Q: The target is serine acetyltransferase from Blautia wexlerae.

Target sequence: MLYPSACYNCWWPGGGIPTIGDNVEINAGAVIVGPVHIGNYVRIGANAVVIQDIPDNCTVVGVPAKVVRVYKPGENTFSI

Starting minibinder: SNKEIARRMRRILDRLGVKSKRDKEYIRLAIEAIGNAMSEAEKRKPIKIIEAIAINLLEDPDVSPKDREILEELLELLKML

Folding the sequences together gives this model.
Amino acid sequence: MLYPSACYNCWWPGGGIPTIGDNVEINAGAVIVGPVHIGNYVRIGANAVVIQDIPDNCTVVGVPAKVVRVYKPGENTFSI
Amino acid sequence: SNKEIARRMRRILDRLGVKSKRDKEYIRLAIEAIGNAMSEAEKRKPIKIIEAIAINLLEDPDVSPKDREILEELLELLKML
């Protein structure tokens, strides 16, 4: 789980802390808003704005971020 | 100016329905950040946040006609920033 103090993409003014799972790729310009939970093996597209919980094993894009691809366990490839 | 646009957004936000209390609070805080911004970079996140929340609220088919007008006006005001 990524600690919120290390997440410069996070924005949580006075609310709860976001929780971020393992193997999460946060691309440039993405923003995570408030006390949402980001699952494991998630790819967040560039400039996406996350305002809802994100399940495991998916890619989300857009404003607001929406799931555009779901992966089977073991199918996910996270470079870097 | 950022402060003038922020003032206008705050005025119309006061009329947004009670059902969106959490979203309303986040929009209010983002508006404050816009009003206090000293650079284009400082406006970028708050603008995106208001946009995301407003679009998400408009996707609810049960949104009242009054709230729809308020949310659409917020989105129009963001374009002036």

A: All structures and binding effects discussed here are predictions; none is measured.

Q: The first variant makes K48T, I49Y and E51K in the binder. K48 hydrogen-bonds to target G29 and N47 and touches V49, I49 rests on target W11, V31 and V33, and E51 meets target V63. What happens?

A: It is predicted to bind far worse than the parent, the starting design, and cannot be placed reliably on the target. Tyrosine may crowd a hydrophobic patch that suits isoleucine, but any of the changes could be responsible. None is kept.

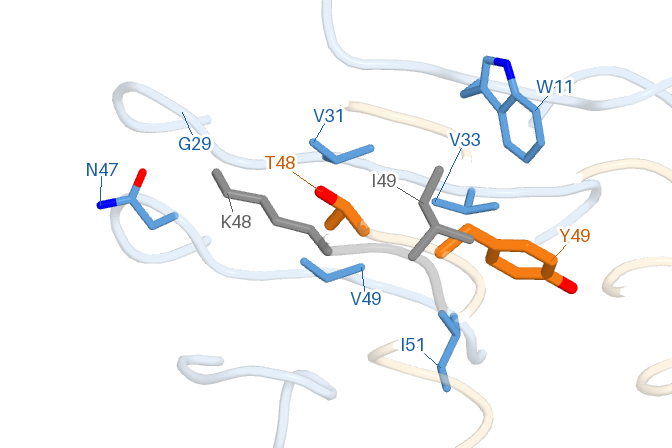
I49Y and K48T near target W11, G29, V31 and N47, with old side chains gray, new ones orange and target residues blue. Dashes in these pictures mark polar contacts in a single prediction; the description keeps to bonds found in a majority of the models.

Q: What about R22W with N56H? R22 lies against target P35, while N56 touches target I51 and hydrogen-bonds to Q52.

A: The prediction is about level, so the parent stays. W22 finds no lasting contact, and H56 touches target I51 and Q52 without the hydrogen bond. Neither lost interaction appears essential here.

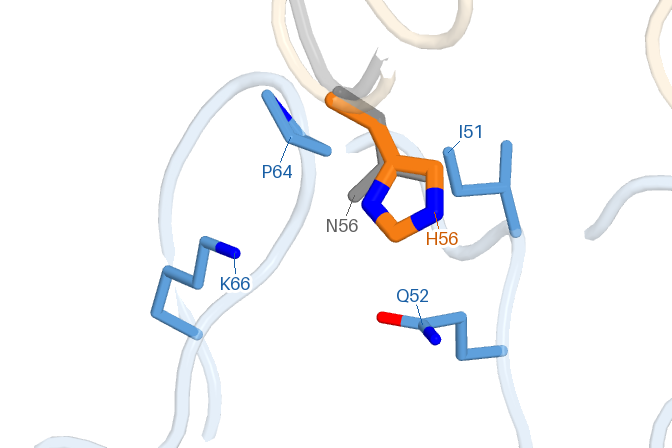
N56H beside target I51 and Q52.

Q: And R22K, A30P and I55K? R22 touches target P35, A30 grazes target W11, and I55 sits on target P64.

A: Together they are predicted to destabilize the complex and are dropped. K22 leaves the target, P30 still grazes W11, and K55 only brushes target V63 and P64. Binder P46 gains contact with W11, while K48 loses its bond to target N47. Proline probably strains helix 2, and lysine may cover P64 less well than isoleucine.

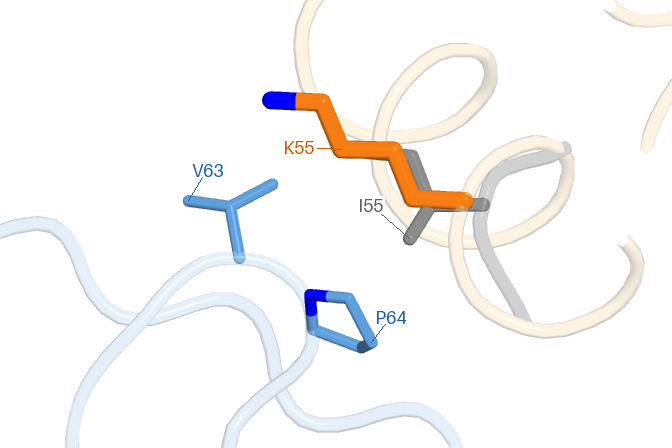
I55K next to target V63 and P64.

Q: Suppose R22K, beside target P35, is paired with Y26M. Y26 spreads across target P13, V33, G34 and P35.

A: Predicted binding is essentially unchanged, and the parent remains. K22 again has no stable partner, while M26 reaches target W11, P13 and V33. Flexible, nonpolar methionine seems able to stand in for the ring.

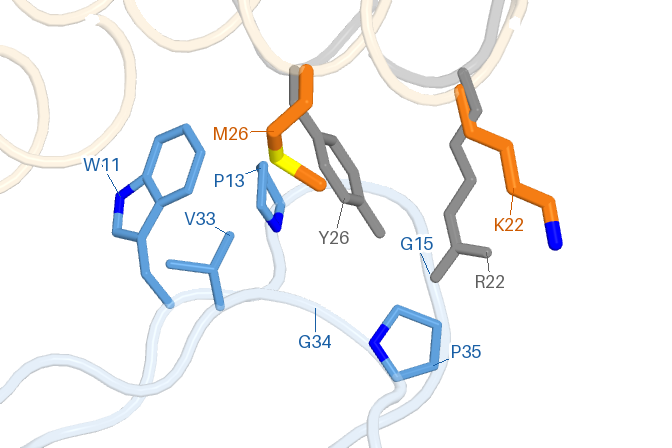
Y26M and R22K near target W11, P13, V33 and P35.

Q: How do I49V and A52R fare? On helix 3, I49 contacts target W11, V31 and V33, and A52 nestles among target V49, I51 and P64.

A: They come out far behind in the prediction, with no dependable binding arrangement, and are discarded. Arginine is probably too large and too charged for alanine's hydrophobic niche, although shortening I49 may also cost packing.

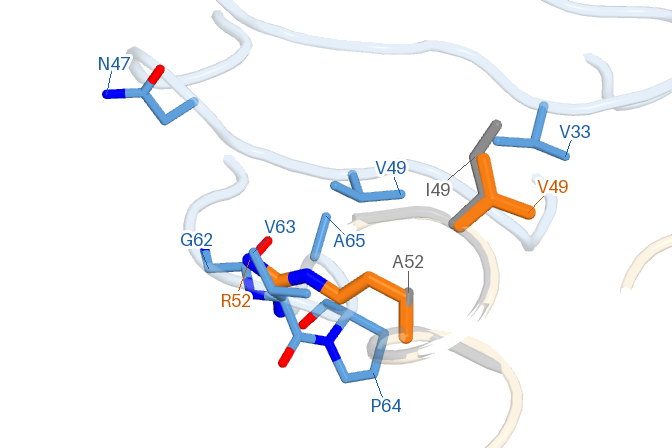
A52R and I49V overlaid on the parent's pose, near target V33, V49, V63 and P64.

Q: What of Y26L with K48R? Y26 covers target P13 and V33 through P35; K48 bonds to target G29 and N47 and touches V49.

A: This variant is predicted to bind worse and is not kept. R48 hydrogen-bonds to the backbone of target G29 and N47 and lies against N47 and V49. However, L26 has no steady contact, and R22 loses target P35. The loosening of helix 2 is the likelier cause.

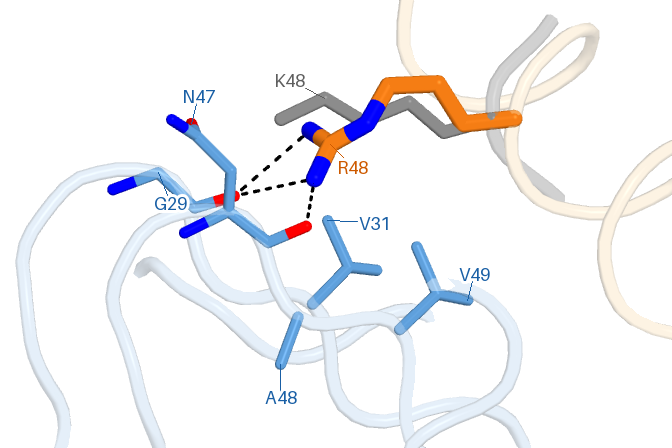
K48R beside target G29, N47 and V49.

Q: Consider L29Y, K45I and K48A. L29 touches target W11 and P13, K45 bonds to the backbone of target Y8 and touches V31, and K48 engages target G29, N47 and V49.

A: The variant roughly ties in the prediction, leaving the parent in place. Y29 keeps leucine's partners, I45 meets target N9 and V31, and A48 only skims target V49 and V63. Binder R44 now bonds to the backbone of target G29, perhaps making up for the missing K48.

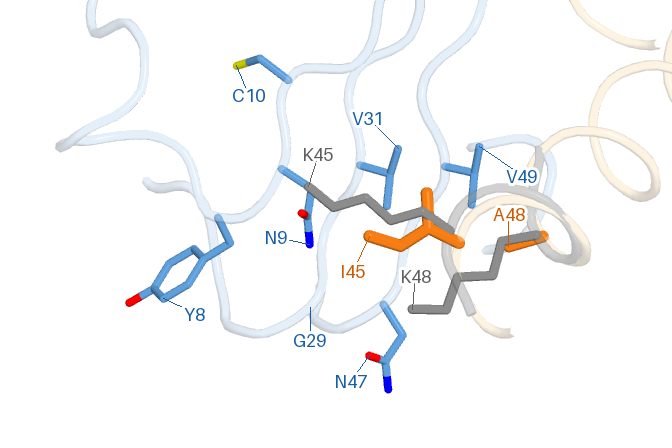
K48A and K45I near target N9, G29, V31 and N47.

Q: What about Y26I, A30Y and E59K? Y26 covers target P13 and V33 through P35, A30 grazes target W11, and E59 forms a salt bridge with target K66.

A: They are predicted to destabilize the complex severely, so the parent stays. No reliable bound structure emerges. K59 could repel target K66, and the other changes could spoil the fit of helix 2, but their effects cannot be separated.

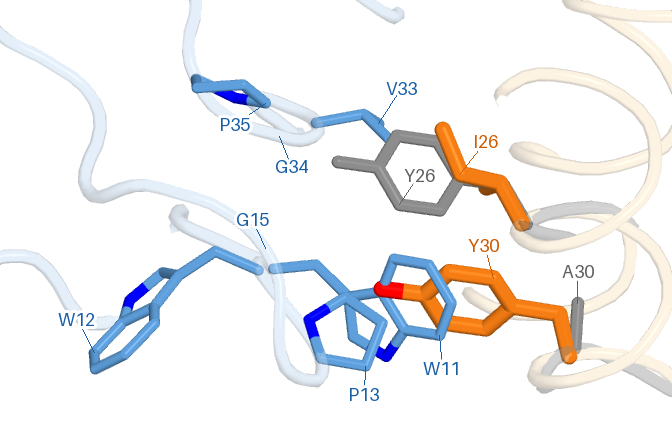
Y26I and A30Y overlaid on the parent's pose, near target W11, P13 and V33.

Q: Next come D23Y, K48R and N56Y. D23 has no stable target contact, K48 engages target G29, N47 and V49, and N56 touches target I51 and bonds to Q52.

A: This variant is predicted to bind better and becomes the parent. Y23 lies against target I51 and hydrogen-bonds to its backbone. Y56 covers target I51 and Q52, keeping the bond to Q52. R48 bonds to the backbone of target G29 and N47 and touches V49, and A52 gains target V63. The tyrosines plausibly help by combining broad packing with hydrogen bonding, though no single change can claim the gain.

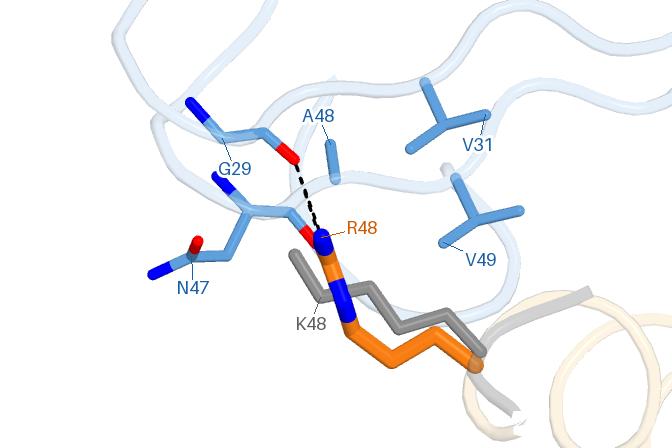
K48R among target G29, N47 and V49.

Q: From that parent, what do Y23T, Y56L and E59W do? The tyrosines hold target I51 and Q52, and E59 pairs with target K66.

A: They fall far behind in the prediction and are dropped. T23 loses contact, L56 touches I51 and Q52 without a hydrogen bond, and W59 scarcely reaches K66. Binder A52 also loses target V63. Giving up the hydrogen bonds and salt bridge together probably explains the decline.

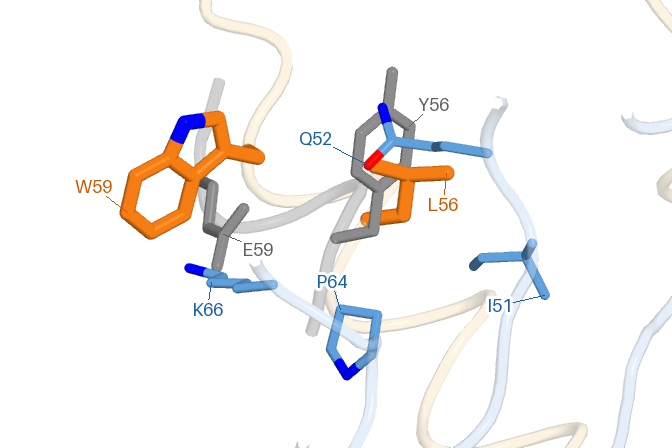
Y56L and E59W near target I51, Q52 and K66.

Q: And K45F with A52W? In this parent, K45 touches target V31, and A52 sits against target V49, V63 and P64.

A: Predicted binding is far worse, with no trustworthy placement, so neither is kept. Like arginine, tryptophan probably cannot fit where helix 3 approaches the target so closely, though F45 may contribute.

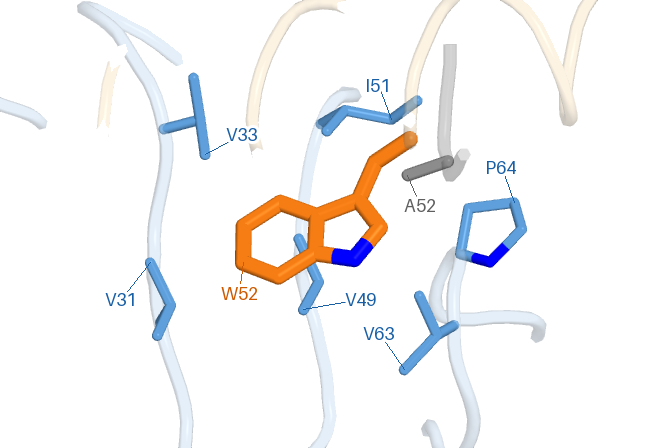
A52W amid target V49, I51, V63 and P64.

Q: How about R48K and A52S? R48 bonds to the backbone of target G29 and N47, and A52 faces target V49, V63 and P64.

A: The pair is predicted to destabilize the complex greatly, and the parent stands. K48 keeps target G29 and V49 but loses the bond to N47, while S52 touches target V49, I51 and P64. Burying a hydroxyl among nonpolar groups may add to the cost, but these modest contact shifts do not fully explain so large a drop.

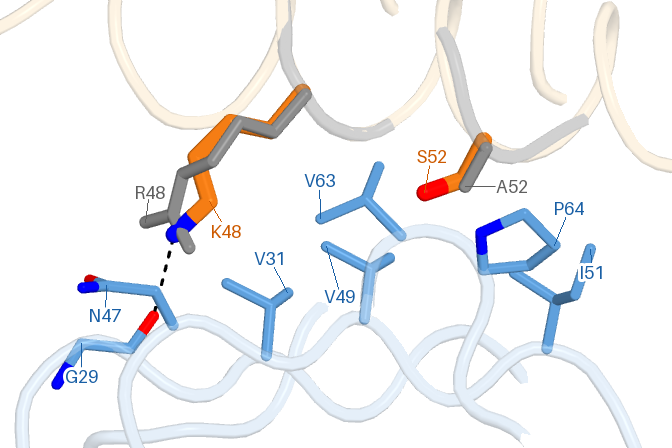
R48K and A52S near target G29, N47, V49 and P64.

Q: What follows from Y26M and K45W? Y26 now contacts target W11, P13, V33 and G34, and K45 touches target V31.

A: The variant comes out behind in the prediction and is set aside. M26 meets target W12 and V33, and W45 leaves V31 for target N9 and W11. Since Y26M is tolerated in an earlier variant, suspicion leans toward the bulky tryptophan, although the parent differs.

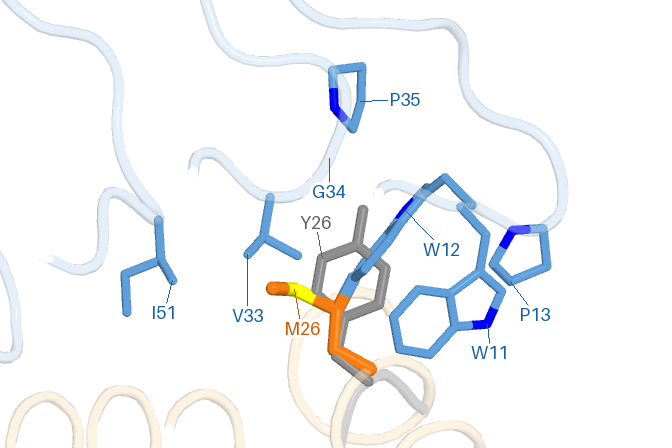
Y26M near target W11, W12, P13 and V33.

Q: Suppose A52S comes with R48N. Again, A52 meets target V49, V63 and P64, and R48 bonds to target G29 and N47.

A: This is predicted to bind far worse and is not adopted. S52 retains alanine's neighbors, but N48 only brushes target N47, V49 and V63, and K45 loses target V31. Asparagine seems too short to replace arginine, and serine may again be too polar for its surroundings.

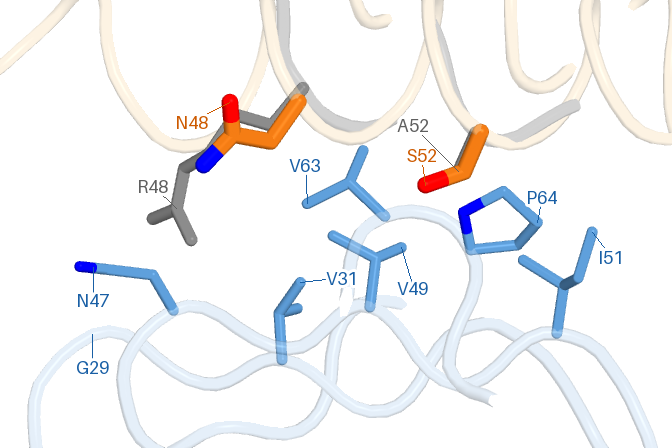
A52S and R48N near target N47, V49, V63 and P64.

Q: What about K45N and L77F? K45 rests on target V31, while L77, on helix 4, has no steady contact with the target.

A: This variant comes out ahead in the prediction and becomes the parent. N45 still touches V31, and F77 stays off the interface. Target W11 gains contact with binder A30 and loses it with Y26. These contacts do not explain the gain or show which change provides it.

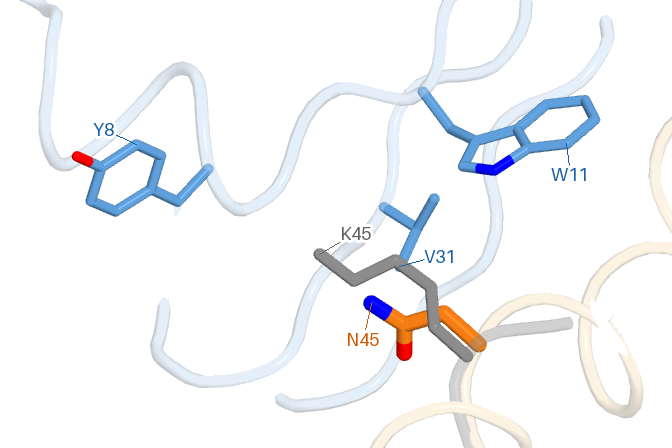
K45N beside target Y8, W11 and V31.

Q: Take Y23L, R48Q and A52V. Y23 holds target I51, R48 engages target G29, N47 and V49, and A52 fits against target V49, V63 and P64.

A: A large destabilization is predicted, with no convincing bound arrangement, so the parent is retained. Even valine may be too big at position 52. Leucine also cannot make tyrosine's hydrogen bond, and glutamine lacks arginine's reach.

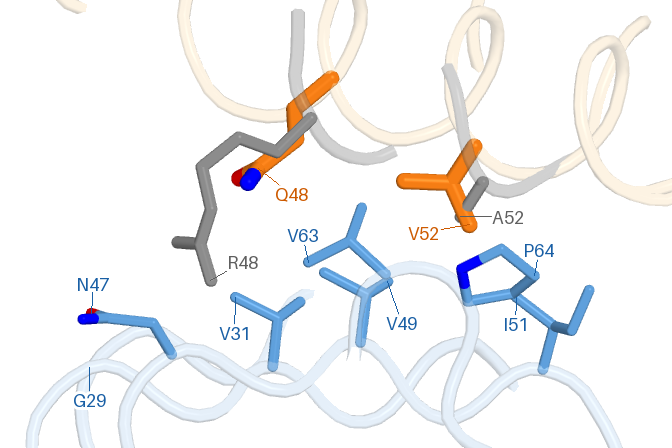
A52V and R48Q near target G29, N47, V49 and P64.

Q: How do Y26D and A33M compare? Y26 touches target P13, V33 and G34, while binder A33, also on helix 2, has no regular partner.

A: They leave predicted binding about the same and are not carried forward. D26 keeps only target P13, but M33 reaches target W11 and R22 bonds to the backbone of target V33. These new contacts may offset the loss of the ring.

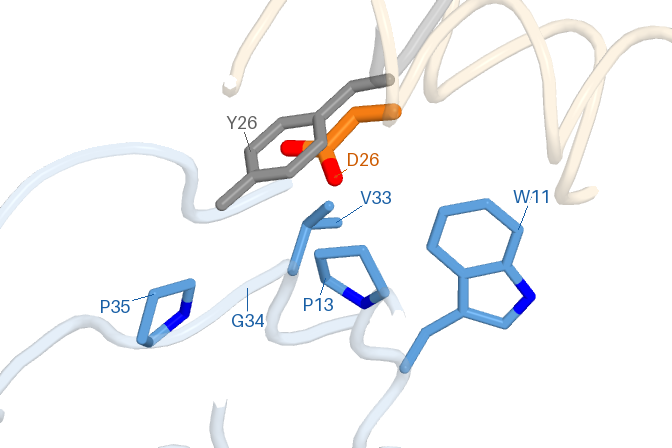
Y26D near target P13, V33 and G34.

Q: And R48L with Y56L? R48 bonds to target G29 and N47, and Y56 covers target I51 and bonds to Q52.

A: The variant is predicted to bind worse, and the parent stays. L48 touches target V49 and L56 touches target I51 and Q52, but the hydrogen bonds vanish. Y23 also loses its packing against I51, and L29 against target W11. Nonpolar contact alone seems a poor substitute at this pair of positions.

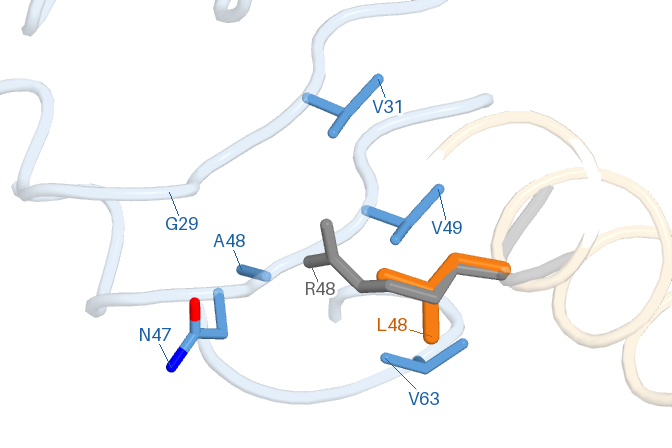
R48L beside target G29, N47 and V49.

Q: Which design is best overall?

A: The one carrying D23Y, K45N, K48R, N56Y and L77F. It is predicted to bind far better than the start, with a confidently modelled interface.

Its sequence: SNKEIARRMRRILDRLGVKSKRYKEYIRLAIEAIGNAMSEAEKRNPIRIIEAIAIYLLEDPDVSPKDREILEELLEFLKML

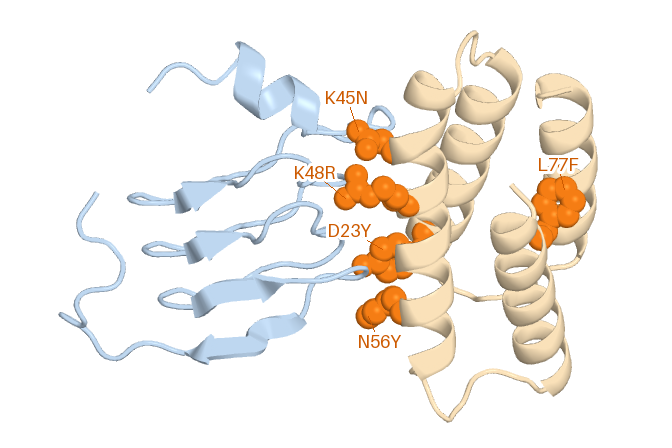
The final complex, with the target pale blue, the binder pale orange and side chains that differ from the start as orange spheres.

Q: What does this target want from a binder?

A: The predictions favor a helix lying close against a hydrophobic surface, with polar anchors on either side. At the center, binder position 52 suits a small, nonpolar alanine against target V49, V63 and P64. Around it, I49 covers target W11, V31 and V33, I53 meets target I51, and I55 meets target P64.

For anchors, they favor a long hydrogen-bond donor, R48, reaching the backbone of target G29 and N47; tyrosines at 23 and 56 that both pack and bond at target I51 and Q52; and acidic E59 opposite target K66. Helix 2 adds coverage around target W11 and P13 through Y26, L29 and A30, and appears more tolerant when lost contacts are replaced.

They disfavor larger or polar residues at 52, proline within helix 2, a positive charge facing target K66, and removal of the anchoring hydrogen bonds without compensation. Because every variant combines changes, each of these preferences remains an inference.